Side-chain changes in a minibinder against a Flavobacteriales protein

A tyrosine on one of the target's strands, with arginines and a lysine nearby, marked one side of the site; helices carrying hydrophobic and acidic residues formed the other. The target was a carboxypeptidase regulatory-like domain-containing protein from a Flavobacteriales bacterium, and the binder was a 70-residue miniprotein. Nothing was measured in the laboratory: all structures and binding effects were computed.

Target sequence: MRILLTAFLVGQVLLSHAVQLRVFGPVTDLETRAPLADVLVRVYKDGVKQKVLHTGVNGHYSFVLDNGSSYILRFSLPGRVTKCYAIDTHGPSWEDDNRIVDLSIEMTLFPTVPGLDLTFFDLPMGIARFTPMTGYLSWNDTYAQDIRSEVDRLMAEVAHRRQAIAAVDQRTLHQ

Starting binder: MELKFKRDEYGDVLIFDGDRVIGIVDEKNVRNLDALARLLKMALKFQRFDGINTEDVIEKAVERYKEFLK

A model of the two together, with the target as the first chain:
Amino acid sequence: MRILLTAFLVGQVLLSHAVQLRVFGPVTDLETRAPLADVLVRVYKDGVKQKVLHTGVNGHYSFVLDNGSSYILRFSLPGRVTKCYAIDTHGPSWEDDNRIVDLSIEMTLFPTVPGLDLTFFDLPMGIARFTPMTGYLSWNDTYAQDIRSEVDRLMAEVAHRRQAIAAVDQRTLHQ
Amino acid sequence: MELKFKRDEYGDVLIFDGDRVIGIVDEKNVRNLDALARLLKMALKFQRFDGINTEDVIEKAVERYKEFLK
Repeated sequence: MRILLTAFLVGQVLLSHAVQLRVFGPVTDLETRAPLADVLVRVYKDGVKQKVLHTGVNGHYSFVLDNGSSYILRFSLPGRVTKCYAIDTHGPSWEDDNRIVDLSIEMTLFPTVPGLDLTFFDLPMGIARFTPMTGYLSWNDTYAQDIRSEVDRLMAEVAHRRQAIAAVDQRTLHQ
Repeated sequence: MELKFKRDEYGDVLIFDGDRVIGIVDEKNVRNLDALARLLKMALKFQRFDGINTEDVIEKAVERYKEFLK
């Protein structure tokens, strides 16, 4: 009949679910910032290609990530250096939280340079963690600092070689 | 640590530490062993794999990669 009400308690096994992250944004030319259409976007979930997308005429992509996985998104366009970023969505989450959090990530692509080794860009240009319980994403600042000097050195070399090519073209073709 | 490799349908090679992808070799670079060694050195340095002998890991990984490509 009447009872004890103690009962409000639970052992809980956390299941990853609910708050999802949508990544979207423009893919642009590094120099002009113009949007790049038809960029191939390969989405790898836990090392398996889950989906292939192409940017539209406005240069945009969009994809909703599942919780509890490691993602890499790779962006490719003929004649340009392929780049990628990584997002980890592991962690506990609230049950019944059906929100989708939007995150805009711009990816800039630039042309390859003959004779310049740009294999460094096979590494992710950023690594982020999405915390499903809070719905917040944080970029790994230590990783960003660790790659910055080499990225800066390579981009300076790219700029230098592009300027040298442009100077030769003007002198040779105009006169 | 023992790195594993998978080749996808685009010809890229994914590099795994357990279930974690630590790098992807672009298909244009898969036959360049010097580029692979440099990529591994950068990945291990920048992704903070503590307590490992990086030179030994890279040397073993390159040998396994040669067999993987056969």

In the starting model, the binder's strands lay against target Y44, G47 and I72, and binder D12 paired with target R42 and R74. The binder's first helix met target F120, L123 and Y143. Each trial mutated the incumbent, the best binder up to that point, and was compared with it.

1. L14R+R48F. Binder L14, on the second strand, rested on target Y44 and G47, while R48, in a loop, touched target T142 and formed a salt bridge with D146. The predicted effect was positive, and the pair entered the incumbent. R14 stayed against target Y44 and added a hydrogen bond to the G47 backbone; F48 settled on target P124 and I127. Elsewhere, binder D26 lost its salt bridge to target R74. Nonpolar packing may have been worth more than the ion pair at position 48, though the new hydrogen bond could equally have contributed.

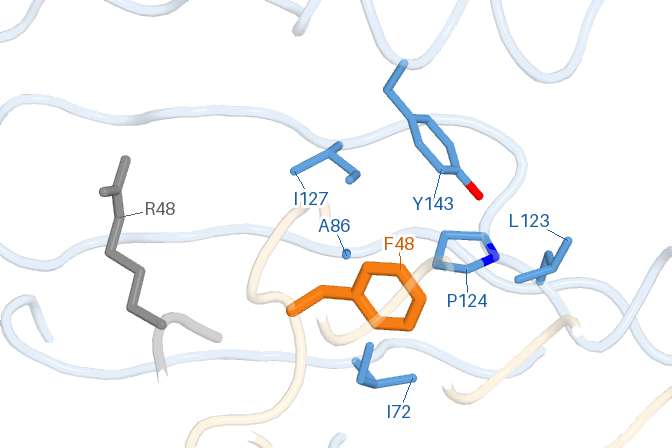
R48F near target P124, I127 and Y143, with the old binder laid onto the new pose; the old side chain is gray, the new one orange and the target's residues blue. Throughout, dashed lines are the polar contacts of just the one model drawn; the text counts only contacts that most of the models share.

2. A37R+F46Y. Both positions lay in the binder's first helix, where A37 had no consistent target contact and F46 touched target I127, N140, T142, Y143 and D146. A large predicted loss followed, and the incumbent stood. R37 found no partner either. Y46 hydrogen-bonded to target D146 but left I127 and N140, and binder D12 lost packing against the target's strands. These shifts did not reveal which mutation was responsible.

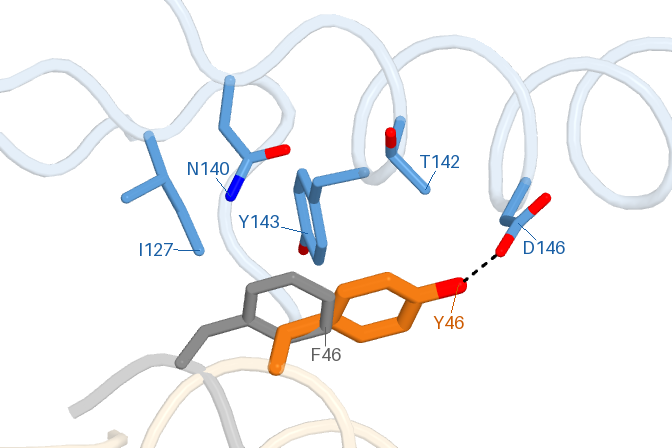
F46Y among target I127, N140, T142, Y143 and D146.

3. L39M+M42I. In the same helix, binder L39 lay against target D122 and L123, and M42 against L123 and Y143. The predicted effect was strongly negative, so neither was kept. M39 retained only target L123, whereas I42 held the earlier contacts and added F120. Both replacements were hydrophobic, so shape may have mattered, but the contacts did not explain so large a loss.

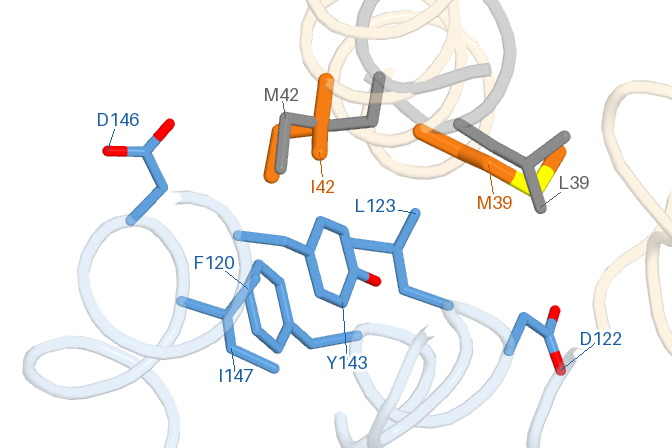
L39M+M42I beside target F120, D122, L123 and Y143.

4. V25I+N32M. Binder V25, on the third strand, touched target D122, and the loop residue N32 touched target T119. The pair was dropped after a large predicted loss. The variant could not be placed reliably on the target, leaving no new contacts to read. Extra nonpolar bulk beside these polar target residues was one possible cause.

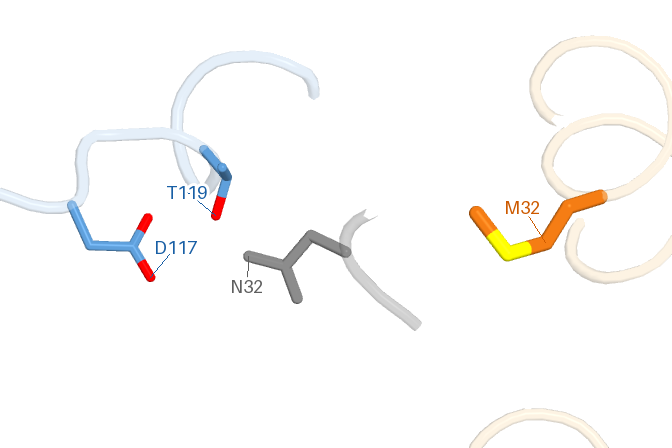
N32M near target D117 and T119, with the variant laid onto the earlier design's pose.

5. Y10V+V25E. From a binder loop, Y10 spread over target L40, R42 and V52; V25 still adjoined target D122. The predicted effect was sharply negative and the incumbent remained. With no trustworthy arrangement of the complex, any explanation was conjecture: valine would cover less surface than tyrosine, and glutamate would bring negative charge toward target D122.

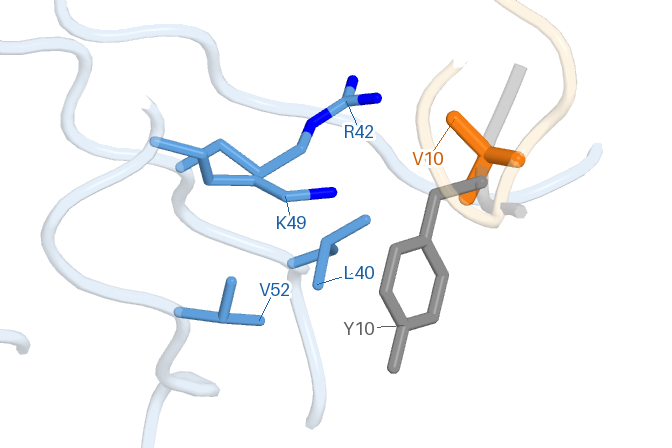
Y10V near target L40, R42, K49 and V52, with the variant laid onto the earlier design's pose.

6. V21F+F46Y. Binder V21, on the third strand, reached only target G47, and F46 sat on the patch around target Y143 and D146. This pair brought a predicted gain and was carried forward. F21 extended across target Y44, D46, G47, S70 and I72, suggesting that the ring covered surface valine could not reach. Y46 again hydrogen-bonded to target D146. Since it made the same contacts in trial 2, the opposite outcomes probably reflected the accompanying mutations, and its own value remained unresolved.

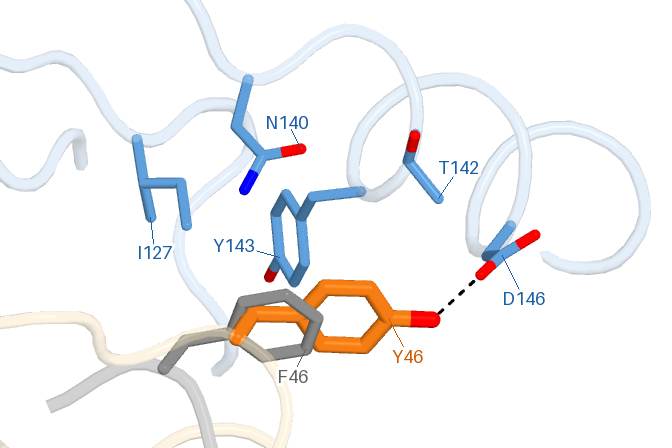
F46Y with target I127, N140, T142, Y143 and D146 around it.

7. E9F+D26M. Both were binder loop residues: E9 formed a salt bridge with target K49, and D26 made a backbone hydrogen bond to target D122. The result was a large predicted loss, leaving the incumbent in place. No dependable binding geometry emerged. Phenylalanine could not have kept the salt bridge, and methionine may have suited its charged surroundings poorly, but the two effects could not be separated.

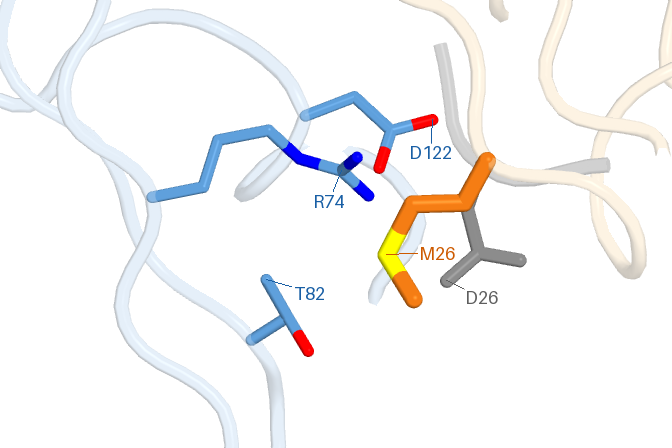
D26M near target R74, T82 and D122.

8. R38I. Binder R38, in the first helix, hydrogen-bonded to target T119, including its backbone, and lay along F120 and L123. The predicted effect of this single mutation was strongly negative, and arginine stayed. I38 touched only target F120. Arginine apparently did two jobs, packing with its long aliphatic stem and donating hydrogen bonds from its tip, and the shorter isoleucine preserved only part of the packing.

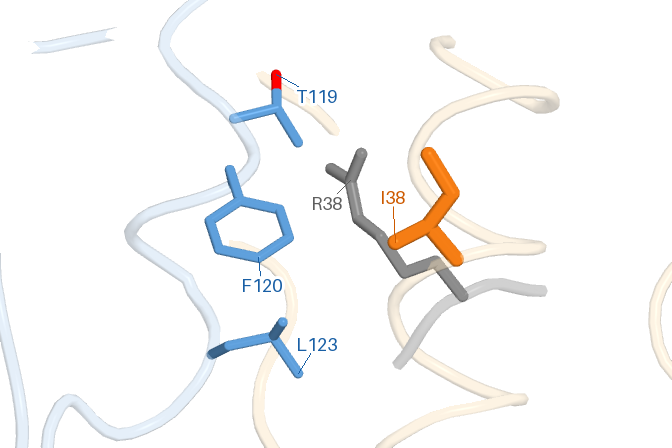
R38I beside target T119, F120 and L123.

9. F16Y+F21L. Binder F16, on the second strand, touched target G47, while F21 covered the stretch from target Y44 to I72 gained in trial 6. A predicted loss ruled the pair out. Y16 hydrogen-bonded to the target G47 backbone, but binder R14 lost its own bond there. L21, like the original valine, reached only target G47. One hydrogen bond had replaced another, so the reduced coverage at position 21 seemed the likelier cause.

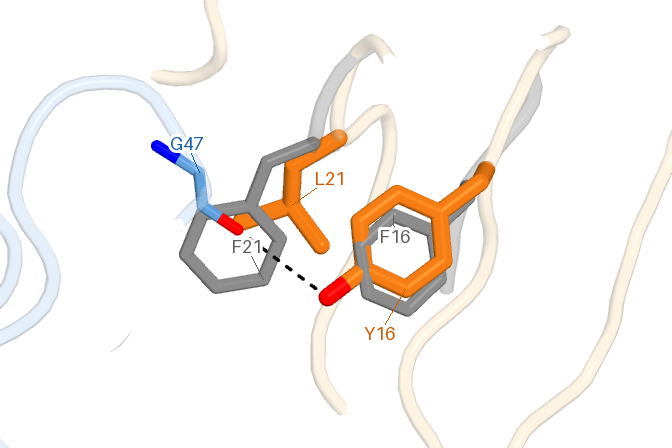
F16Y+F21L near target G47, with the old binder laid onto the new pose.

10. R14I+F49R. Binder R14 leaned on target Y44 and bonded to the G47 backbone. F49, in the loop after the first helix, nestled against target S70, Y71, I72, A86 and D88. The predicted effect was negative, and the incumbent was retained. I14 merely packed against target G47, and R49 made no lasting contact, even with the acidic target D88. The loss of either the hydrogen bond or the ring's packing could have accounted for the result.

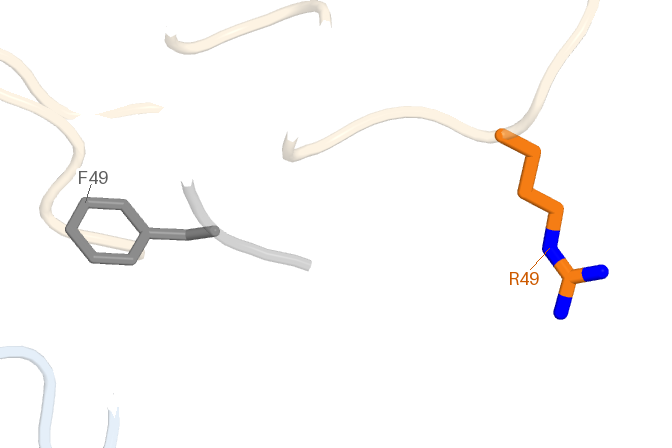
Close-up of F49R, with the old binder laid onto the new pose.

11. D26N. The backbone of binder D26 hydrogen-bonded to target D122. Replacing its acid with an amide gave a predicted gain, and the variant became the incumbent. N26 kept the backbone bond, and binder N29 gained packing against target D122. Several earlier models had placed the two aspartates close together, so removing the charge while keeping size and polarity probably eased repulsion. The nonpolar methionine of trial 7 had also removed that charge, but its effect was confounded by E9F.

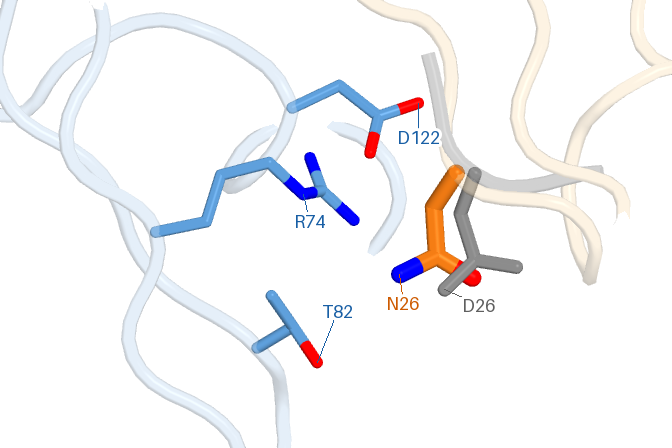
D26N near target R74, T82 and D122.

12. N29D+F49W. The binder loop residue N29 touched target T119 and D122 and hydrogen-bonded to the latter; F49 lay against target S70, Y71, I72, A86, I87 and D88. The predicted loss was large, and both mutations were discarded. D29 stayed beside target D122, but like charges replaced the hydrogen bond, and binder N26 lost its backbone bond too. W49 had no stable contact. Repulsion and an oversized ring were both plausible causes.

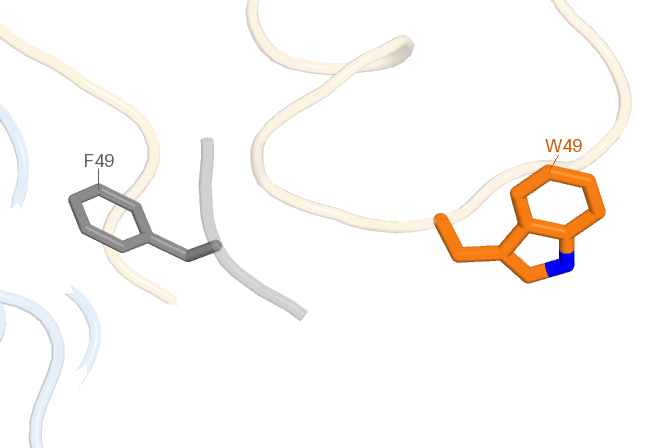
Close-up of F49W, with the old binder laid onto the new pose.

13. E9D+N32I. Binder E9 still paired with target K49, and N32 rested on target T119. The incumbent survived, as the predicted effect was strongly negative. The position of the variant on the target was too uncertain to interpret. Aspartate may have been too short for the salt bridge, or position 32 may have needed a polar residue, which would also fit trial 4.

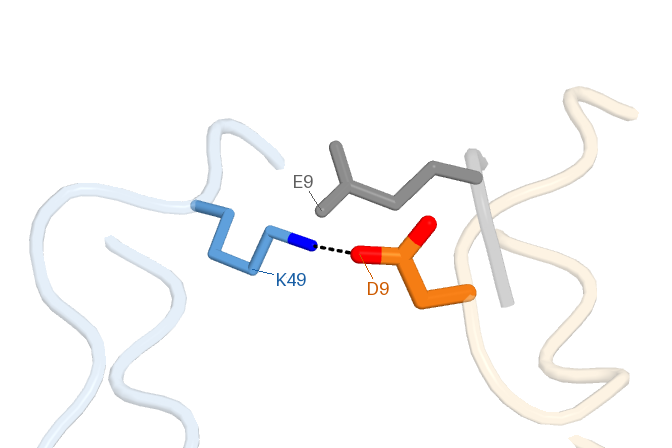
E9D near target K49.

14. R14F+F16I. On the binder's second strand, R14 contacted target Y44 and the G47 backbone, and F16 packed against G47. The pair produced a large predicted loss and was set aside. F14 touched target Y44 and G47 without a hydrogen bond, while I16 fell out of regular contact. Binder R38 also lost some of its hold on target T119 and F120, hinting at a wider shift. As in trial 10, removing R14 accompanied a loss, but never as the only change.

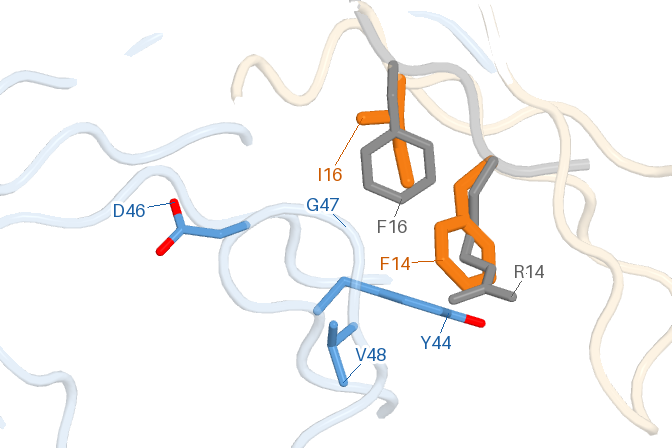
R14F+F16I beside target Y44, D46, G47 and V48.

15. Y46F+F48D. Binder Y46 packed against target T142, Y143 and D146, hydrogen-bonding to the last, and F48 lay on target P124, I127 and Y143. The predicted effect was heavily negative, so the incumbent was unchanged. F46 kept target T142 and Y143 but lost D146, and D48 made no sustained contact. Phenylalanine at 46 had served in earlier incumbents, which made the carboxylate facing a nonpolar patch the stronger suspect.

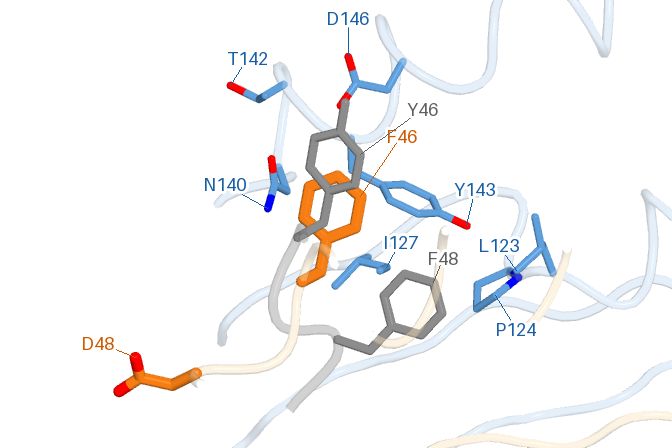
Y46F+F48D among target P124, I127, T142, Y143 and D146.

The best design was the incumbent from trial 11, carrying L14R+V21F+D26N+F46Y+R48F. It represented a large predicted gain over the start, and its interface was modelled with confidence.

Final binder: MELKFKRDEYGDVRIFDGDRFIGIVNEKNVRNLDALARLLKMALKYQFFDGINTEDVIEKAVERYKEFLK

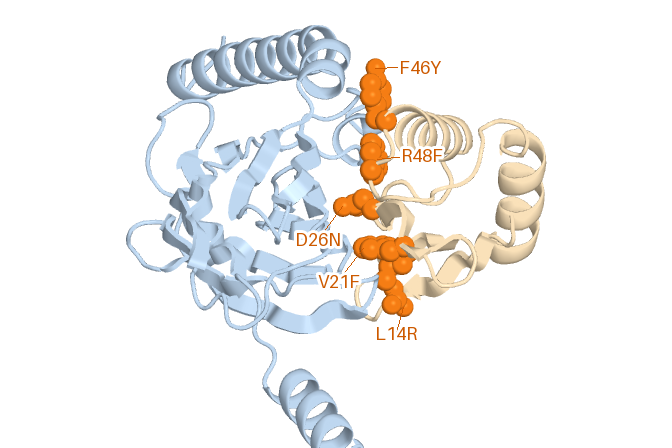
The whole final complex, with the target pale blue, the binder pale orange and side chains that differ from the start as orange spheres.

For this target, the predictions favored phenylalanines at binder positions 21, 48 and 49, covering the surfaces around target Y44 and I72, P124 and I127, and Y71 and A86, respectively. The best design also placed Y46 by target D146, F16 on target G47, and L39 and M42 on target L123. Its polar contacts came from binder R38 at target T119, R14 at the target G47 backbone, and the acidic E9 and D12 opposite target K49, R42 and R74. Beside target D122, the predictions favored neutral amides at binder positions 26 and 29.

They argued against acids near target D122, charged residues at binder 48 or 49, tryptophan at 49, smaller side chains at 10 or 21, and nonpolar replacements at 14, 32 or 38. Only the preferences for R38 over isoleucine and N26 over aspartate came from single mutations; the others were inferred from paired changes and modelled contacts.